Researcher: A phenylalanine on a helix sits amid the site we are considering on a DUF5753 domain-containing protein from Oomycota. The binder is a nanobody, numbered sequentially rather than by an antibody scheme.

The target, possibly one domain of the protein, is: MVHYTLAGRVSSEEYAICDRLLATLPNCQVTKLPSKTERWPNDAAELMRFFNLPTSSNLVISDVVIWTDTGRLLCSDVDAFSTFVGRNYGIQLDLTEAEVLLYIKANVEELRHQEQHI

The starting nanobody is: QVQLVETGGGSVQAGDSLTLSCAASERSFNIIALGWYRQVPGKEREPVAALYWDGDFRNYADSVEGRFTISRDNAKNTMYLRMSSLKPEDTAVYYCAALVYQAGSPMQTYWGQGTQVTVSS

A model of the two together, with the target as the first chain:
Amino acid sequence: MVHYTLAGRVSSEEYAICDRLLATLPNCQVTKLPSKTERWPNDAAELMRFFNLPTSSNLVISDVVIWTDTGRLLCSDVDAFSTFVGRNYGIQLDLTEAEVLLYIKANVEELRHQEQHI
Amino acid sequence: QVQLVETGGGSVQAGDSLTLSCAASERSFNIIALGWYRQVPGKEREPVAALYWDGDFRNYADSVEGRFTISRDNAKNTMYLRMSSLKPEDTAVYYCAALVYQAGSPMQTYWGQGTQVTVSS
């Protein structure tokens, strides 16, 4: 059983798409580390520093970072993750823009709910 | 708040081994990663090794790959860095670090006070 961790900007399309891709995977465990937009630049920088990831010279901050407990995956790109899922599971996900927006709304509400239980 | 205490530093000769320990003040379920950093005076603190808290994912700097091993003992809330085949270039203050996540808060790295490792030729 593979354990995936998804960190990302909770209001982003990239986070919603990766979250839904993870939901399609068989026999895996998922830990989610959502961040609010104003906090994500800090959280992304902390993750990149801690995992010894190279800092982009163009300073383009991805909205997601995804890794496995085995280290066979570590990426910060929706397209790279989608390719990995297609190659390793034979799964592709086709979401409409309207569906993505609904999932964004659900993810934001989920984070708000988690904050209330702290 | 996580407090980290390093031990095991000291002065050794090239080729020797040392093991550093990092004890957390109490068990924390919010730690997502542990790591070791080092700092030479006048330079930025640089990563040495990282360990995903609940898995086997380990990452090493190229300069220490094959010589250093990071490990943990969850029952003791303790992380280790076994350093073998030490070189003068490994001379630095070594810091342990914990990356913590809590919903609604910024991710936070907590640092120990550091332990000196000195390797003479």

How do they meet?

Modeller: All structures and binding changes here are computed, not measured. That phenylalanine, target Phe50, touches binder Ala33, Ala50, Leu99 and Thr109. The binder's CDR3 loop follows the helix past target Arg39, Asp43 and Glu46, while CDR2 lies by target Trp67 and Asp69.

Researcher: Take serine in place of Leu99 and proline in place of Ala103, both in CDR3. The leucine contacts target Glu46, Leu47 and Phe50, the alanine Gln114.

Modeller: Predicted affinity falls. Pro103 adds target Ile118, but Ser99 makes no lasting contact, so lost hydrophobic cover on the helix is a likely cause.

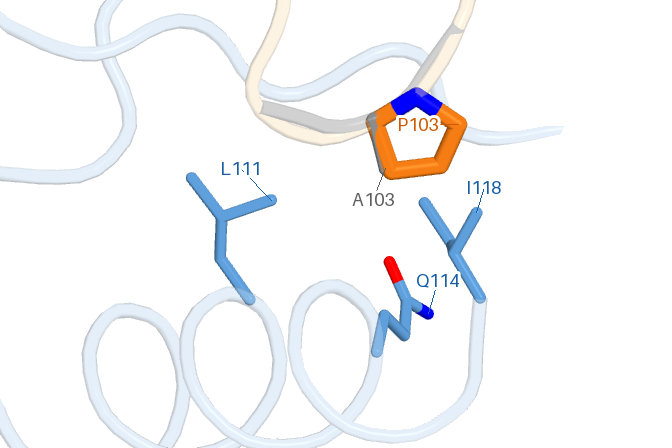
Proline in place of Ala103, old side chain gray and new orange, with target Leu111, Gln114 and Ile118 in blue. Throughout, dashed lines are the polar contacts of just the one model drawn; the description keeps to bonds found in a majority of the models.

Researcher: What about histidine in place of Asp56 and asparagine in place of Met107? Asp56 pairs backbones with target Asp69, and Met107 rests against target Leu33, Asp43 and Leu47.

Modeller: Predicted affinity is about level. His56 meets target His3, while Asn107 only grazes target Arg39. New contacts elsewhere with target Phe50 and Phe51 may offset the losses.

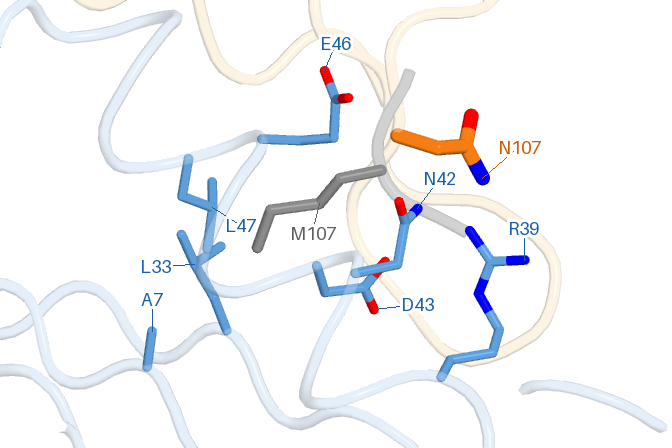
Asparagine in place of Met107, with target Leu33, Arg39, Asp43 and Leu47.

Researcher: And isoleucine in place of Ala97, which grazes target Phe50, with phenylalanine in place of Leu99 on the helix?

Modeller: The calculation disfavors them. Both touch target Phe50, but position 99 loses target Glu46, and binder Tyr52 leaves target Trp67 and Asp69. Extra bulk at the center may unsettle CDR2.

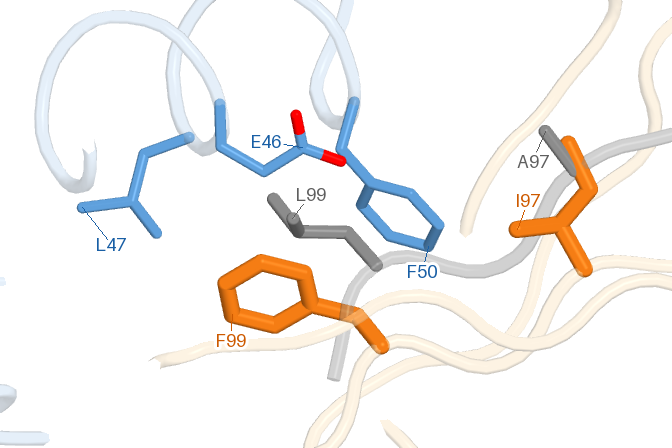
Phenylalanine in place of Leu99 and isoleucine in place of Ala97, with target Glu46, Leu47 and Phe50.

Researcher: Consider phenylalanine in place of Leu34, aspartate in place of Ala97 and valine in place of Pro106. The first two positions skim target Phe50, and the proline lies against target Arg39.

Modeller: The prediction hardly changes, though the binder shifts. Val106 meets target Asp43, Glu46 and Leu47. Asp97 forms a salt bridge with target Arg49 but sits near negative Glu46, so attraction and repulsion may cancel.

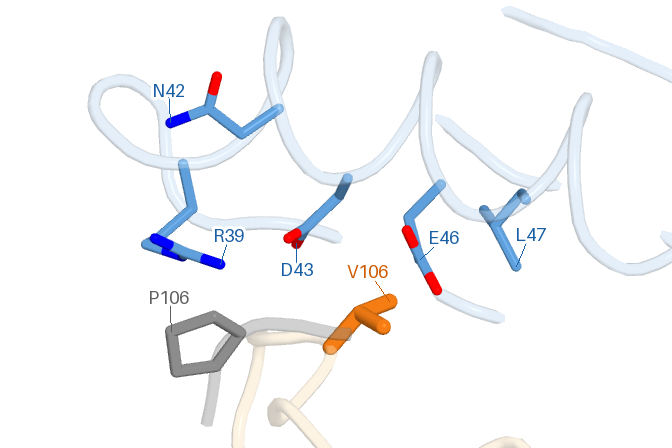
Valine in place of Pro106, with target Arg39, Asp43, Glu46 and Leu47.

Researcher: Binder Tyr52 hydrogen-bonds to target Thr5 and touches Trp67 and Asp69. What of arginine in place of Tyr52, with serine in place of Ala97 beside target Phe50?

Modeller: Neither favored nor disfavored. Arg52 loses the hydrogen bond but contacts target Phe51, Trp67 and Asp69, its long chain perhaps standing in for the ring. Ser97 stays marginal.

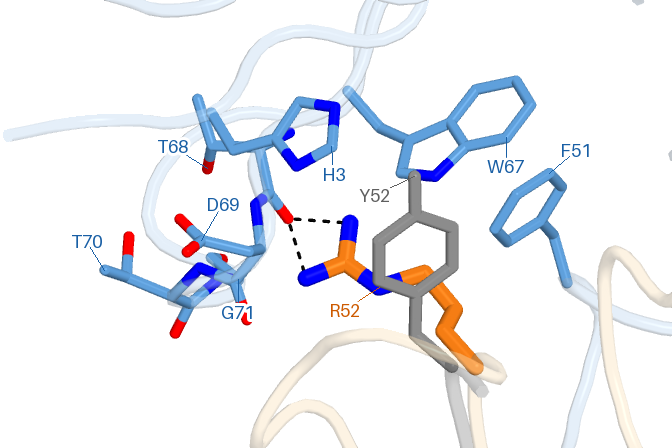
Arginine in place of Tyr52, with target Phe51, Trp67 and Asp69.

Researcher: Now proline in place of Gly35, serine in place of Asn59 and phenylalanine in place of Leu99. Gly35, in CDR1, brushes target Phe50, Asn59 bonds to the backbone of target Phe51, and Leu99 covers the helix.

Modeller: Predicted affinity falls sharply, and no reliable arrangement emerges from which to read contacts. Proline may distort the binder's backbone, but its effect is not isolated.

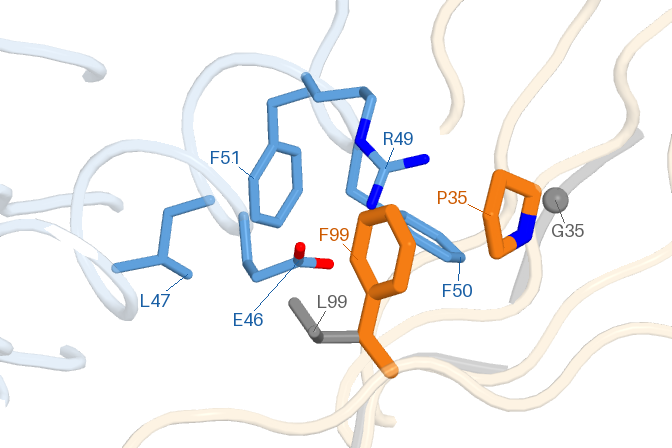
Phenylalanine in place of Leu99 and proline in place of Gly35, laid onto the earlier pose, with target Leu47 and Phe50.

Researcher: How about methionine in place of Leu34, tryptophan in place of Ala103 and tyrosine in place of Thr109? Leu34 skims target Phe50, Ala103 touches target Gln114, and Thr109 hydrogen-bonds to target Glu46.

Modeller: This mutant is disfavored by the calculation. The binder moves, Trp103 meets target Glu115, and Tyr109 touches Glu46 without bonding. The larger rings may force the move, which takes binder Tyr52 off target Trp67 and Asp69.

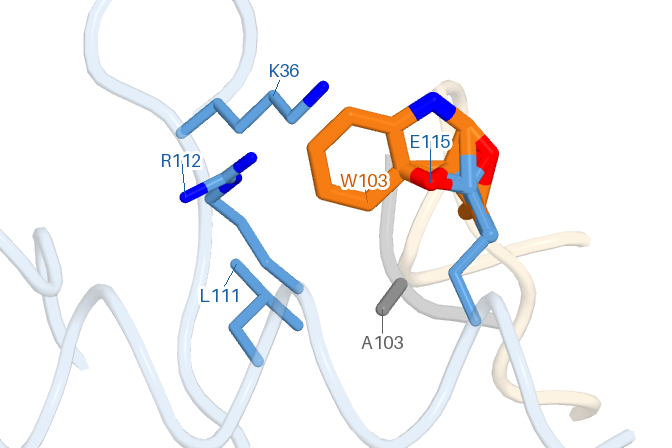
Tryptophan in place of Ala103, the old binder laid onto the new pose, with target Leu111 and Glu115.

Researcher: Take histidine in place of Tyr52, histidine in place of Phe57 and lysine in place of Ser105. Tyr52 sits by target Thr5 and Trp67, Phe57 against target Phe51 and Gly71, and Ser105 just reaches target Arg39.

Modeller: Predicted affinity holds steady. His52 keeps target Trp67, and Lys105 stays peripheral. His57 gives up target Phe51 but bonds to the backbone of Gly71, plausibly an even trade.

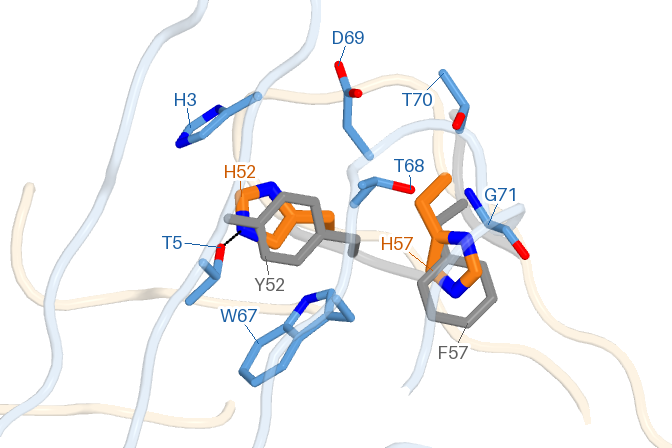
Histidines in place of Phe57 and Tyr52, with target Trp67, Asp69 and Gly71.

Researcher: And the same histidine in place of Tyr52, with tyrosine in place of Phe29 and serine in place of Gly55? Phe29 has no stable contact, and Gly55 grazes target Asp69.

Modeller: The calculation sees little difference. Tyr29 stays free, His52 makes only faint contacts, and Ser55 reaches target His3. Added packing on target Phe50 and Phe51 may balance two lost backbone bonds to Asp69.

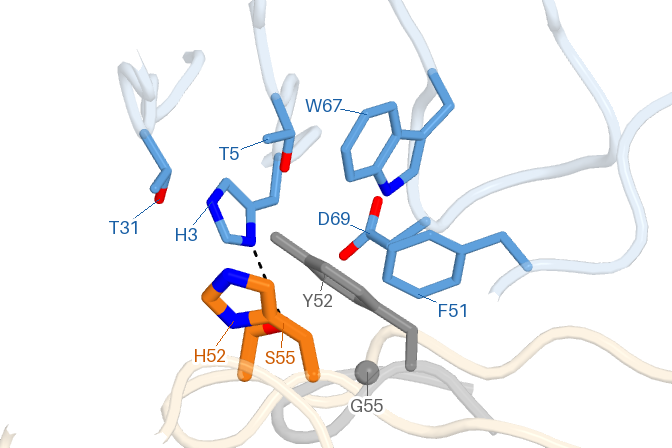
Histidine in place of Tyr52 and serine in place of Gly55, with target His3, Thr5 and Asp69.

Researcher: What about serine in place of Gly35, lysine in place of Leu99 and lysine in place of Ser105? Of these, only Leu99 touches the target helix firmly.

Modeller: They are strongly disfavored, with no trustworthy complex predicted. A charge against target Leu47 and Phe50 could be costly, as could any side chain at binder position 35.

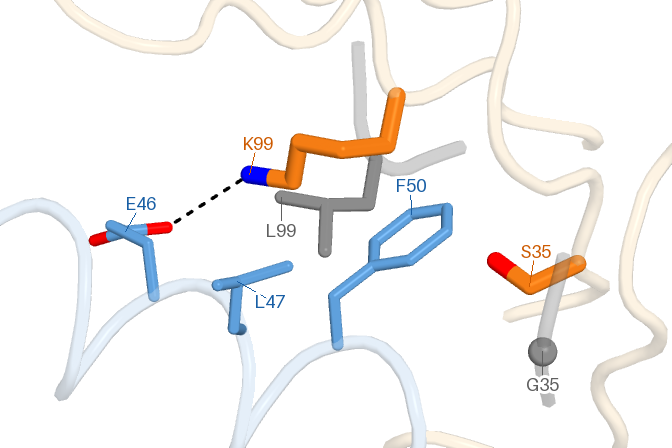
Lysine in place of Leu99 and serine in place of Gly35, with target Glu46, Leu47 and Phe50.

Researcher: Then valine in place of Gly35, tyrosine in place of Met107 and tryptophan in place of Thr109? The originals lie by target Phe50, Asp43 and Glu46, respectively.

Modeller: Predicted affinity falls steeply, and the binder's placement is uncertain. Crowding along the helix is plausible. All three mutants replacing Gly35 fare this way, although each carries other mutations.

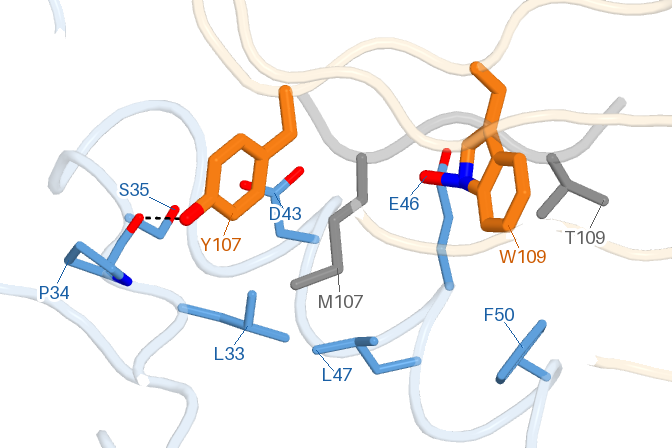
Tyrosine in place of Met107 and tryptophan in place of Thr109, with target Asp43, Glu46 and Phe50.

Researcher: Still from the starting design, take histidine in place of Tyr52, by target Thr5 and Trp67, and glutamate in place of Ser105, near target Arg39.

Modeller: Predicted affinity rises, and both mutations carry forward in the best design so far. His52 hydrogen-bonds to target Trp67 and nestles against it and Phe51. Glu105 scarcely contacts target Arg39, though their opposite charges may help. The earlier His52 mutants are level, so histidine alone cannot take the credit.

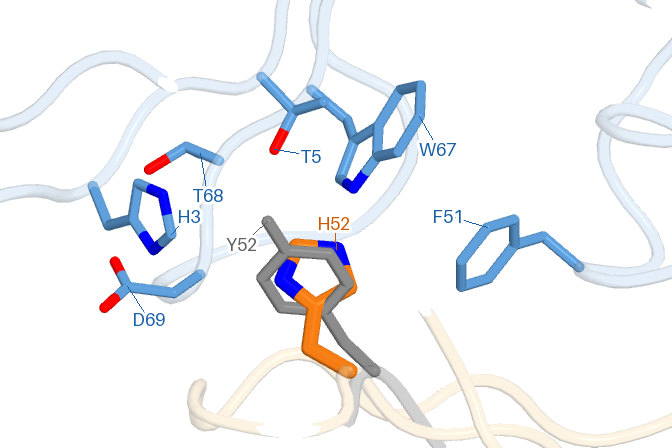
Histidine in place of Tyr52, with target Thr5, Phe51 and Trp67.

Researcher: On that design, consider leucine in place of Ala33, methionine in place of Leu99 and arginine in place of Gly104. Ala33 now touches target Phe50 and Phe51, Leu99 touches Leu47 and Phe50, and the glycine backbone bonds to target Arg39.

Modeller: The calculation disfavors this mutant. Those contacts persist, and Met99 adds target Glu46 and Arg104 target Glu115. However, binder His52 loses Phe51 and Ala97 loses Phe50, suggesting that larger side chains displace their neighbors.

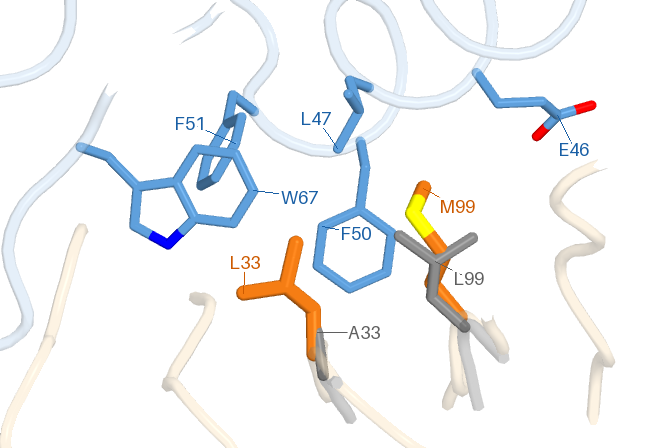
Methionine in place of Leu99 and leucine in place of Ala33, with target Leu47, Phe50 and Phe51.

Researcher: What of valine in place of Ile32, leucine in place of Tyr101 and glutamate in place of Gly104? Ile32 and Tyr101 contact target Leu33, Tyr101 bonds to the backbone of target Pro34, and Gly104 to target Arg39.

Modeller: Predicted affinity falls. The binder shifts, with Val32 keeping Leu33, Leu101 moving to target Ile118, and Glu104 finding no steady partner. Losing both hydrogen bonds probably loosens CDR3.

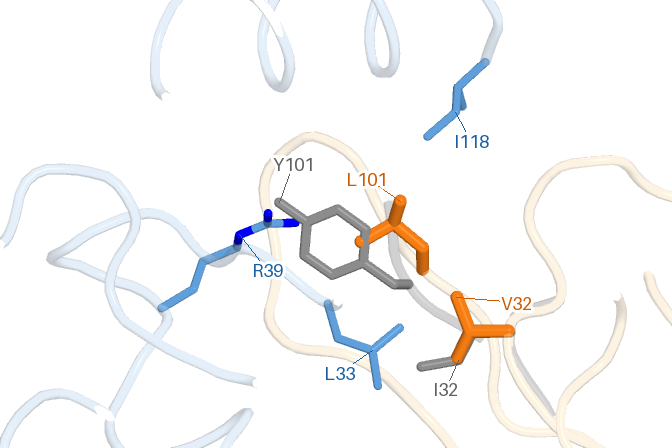
Leucine in place of Tyr101 and valine in place of Ile32, the old binder laid onto the new pose, with target Leu33, Arg39 and Ile118.

Researcher: And valine in place of Ala33, against target Phe50 and Phe51, with tyrosine in place of Leu51, which has no stable contact?

Modeller: The pair is disfavored by the calculation. Val33 keeps only Phe50, suggesting again that alanine's small size suits this spot. Tyr51 stays off the target but could matter indirectly.

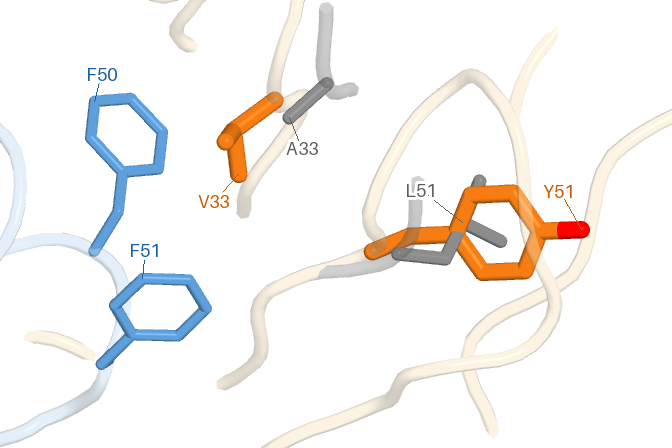
Valine in place of Ala33 and tyrosine in place of Leu51, with target Phe50 and Phe51.

Researcher: How about asparagine in place of Asp56, now just brushing target Asp69, and phenylalanine in place of Tyr101, the partner of target Pro34?

Modeller: There is a fall in predicted affinity. Asn56 stays marginal, and Phe101 still touches target Leu33 and Pro34. It lacks the hydroxyl for the backbone bond, a likely cause, though binder Met107 also loses Leu33.

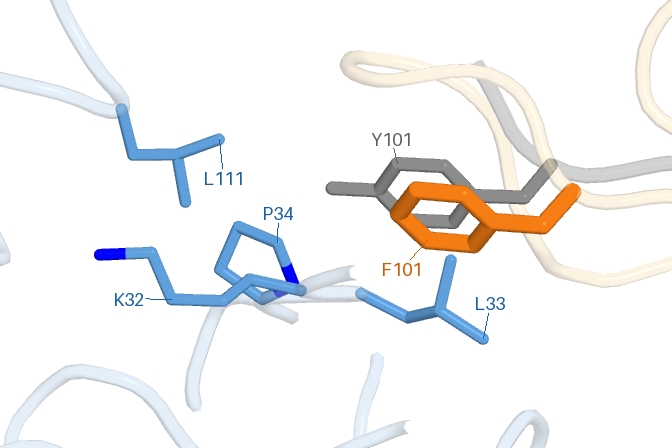
Phenylalanine in place of Tyr101, with target Leu33 and Pro34.

Researcher: Take arginine in place of Tyr101 at that same spot, with methionine in place of Gln102, which touches target Ile118.

Modeller: Predicted affinity is essentially unchanged, so neither is kept. Arg101 preserves the bond to target Pro34, which may explain the tolerance. Met102 loses its contact, and binder His52 trades target Trp67 for Thr31.

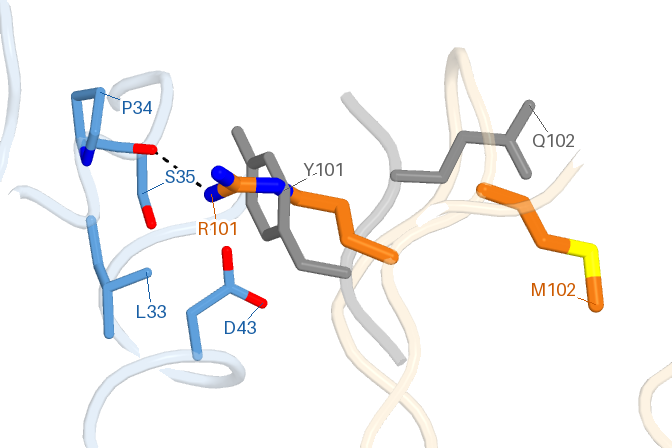
Arginine in place of Tyr101 and methionine in place of Gln102, the old binder laid onto the new pose, with target Pro34, Ser35 and Asp43.

Researcher: Consider methionine in place of Leu34, tyrosine in place of Phe57 and arginine in place of Tyr101. Leu34 skims target Phe50, Phe57 contacts target Phe51, Asp69 and Gly71, and Tyr101 target Leu33 and Pro34.

Modeller: The calculation favors this over the best design so far, and all three are kept. In a shifted pose, Tyr57 hydrogen-bonds to target Trp67 and, through its backbone, His3, while still touching Phe51. Arg101 bonds to target Pro34 and Ser35 and forms a salt bridge with Asp43. Met34 remains marginal. The added polar contacts probably help, but no mutation is isolated.

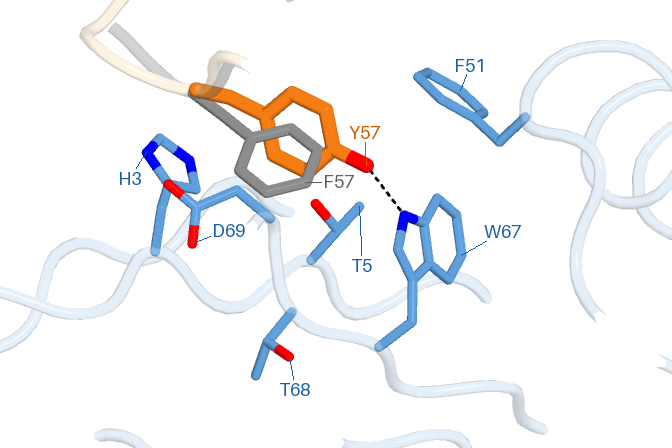
Tyrosine in place of Phe57, the old binder laid onto the new pose, with target His3, Phe51, Trp67 and Asp69.

Researcher: Which design comes out best overall?

Modeller: The one carrying Met34, His52, Tyr57, Arg101 and Glu105. Its predicted affinity is far above the start's, with moderate confidence in the modelled interface.

Its sequence is: QVQLVETGGGSVQAGDSLTLSCAASERSFNIIAMGWYRQVPGKEREPVAALHWDGDYRNYADSVEGRFTISRDNAKNTMYLRMSSLKPEDTAVYYCAALVRQAGEPMQTYWGQGTQVTVSS

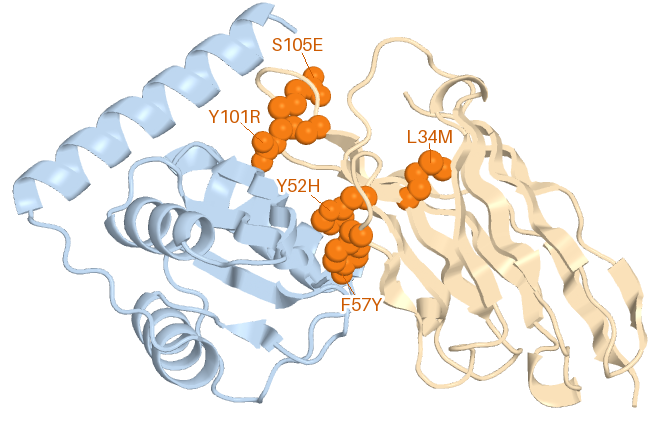
The whole final complex, target pale blue and binder pale orange, with side chains that differ from the start as orange spheres.

Researcher: What does this target want from a binder?

Modeller: The predictions favor a compact hydrophobic surface around target Phe50 and Phe51, made by binder Ala33, Ala97 and Leu99, with Gly35 retained. Along the helix, binder Met107 and Thr109 supply packing and hydrogen bonds to target Asp43 and Glu46. Binder position 101 does best with a hydrogen-bond donor for the backbone of target Pro34, and arginine can also reach Asp43. In CDR2, the favored design has rings that both pack and hydrogen-bond: His52 at target Thr5 and Thr31, and Tyr57 at target His3 and Trp67.

The calculation disfavors mutants that replace Gly35, enlarge Ala33, exchange Leu99, put large rings at 109 or remove the donor at 101. Because the mutations come in groups, each of these preferences is an inference.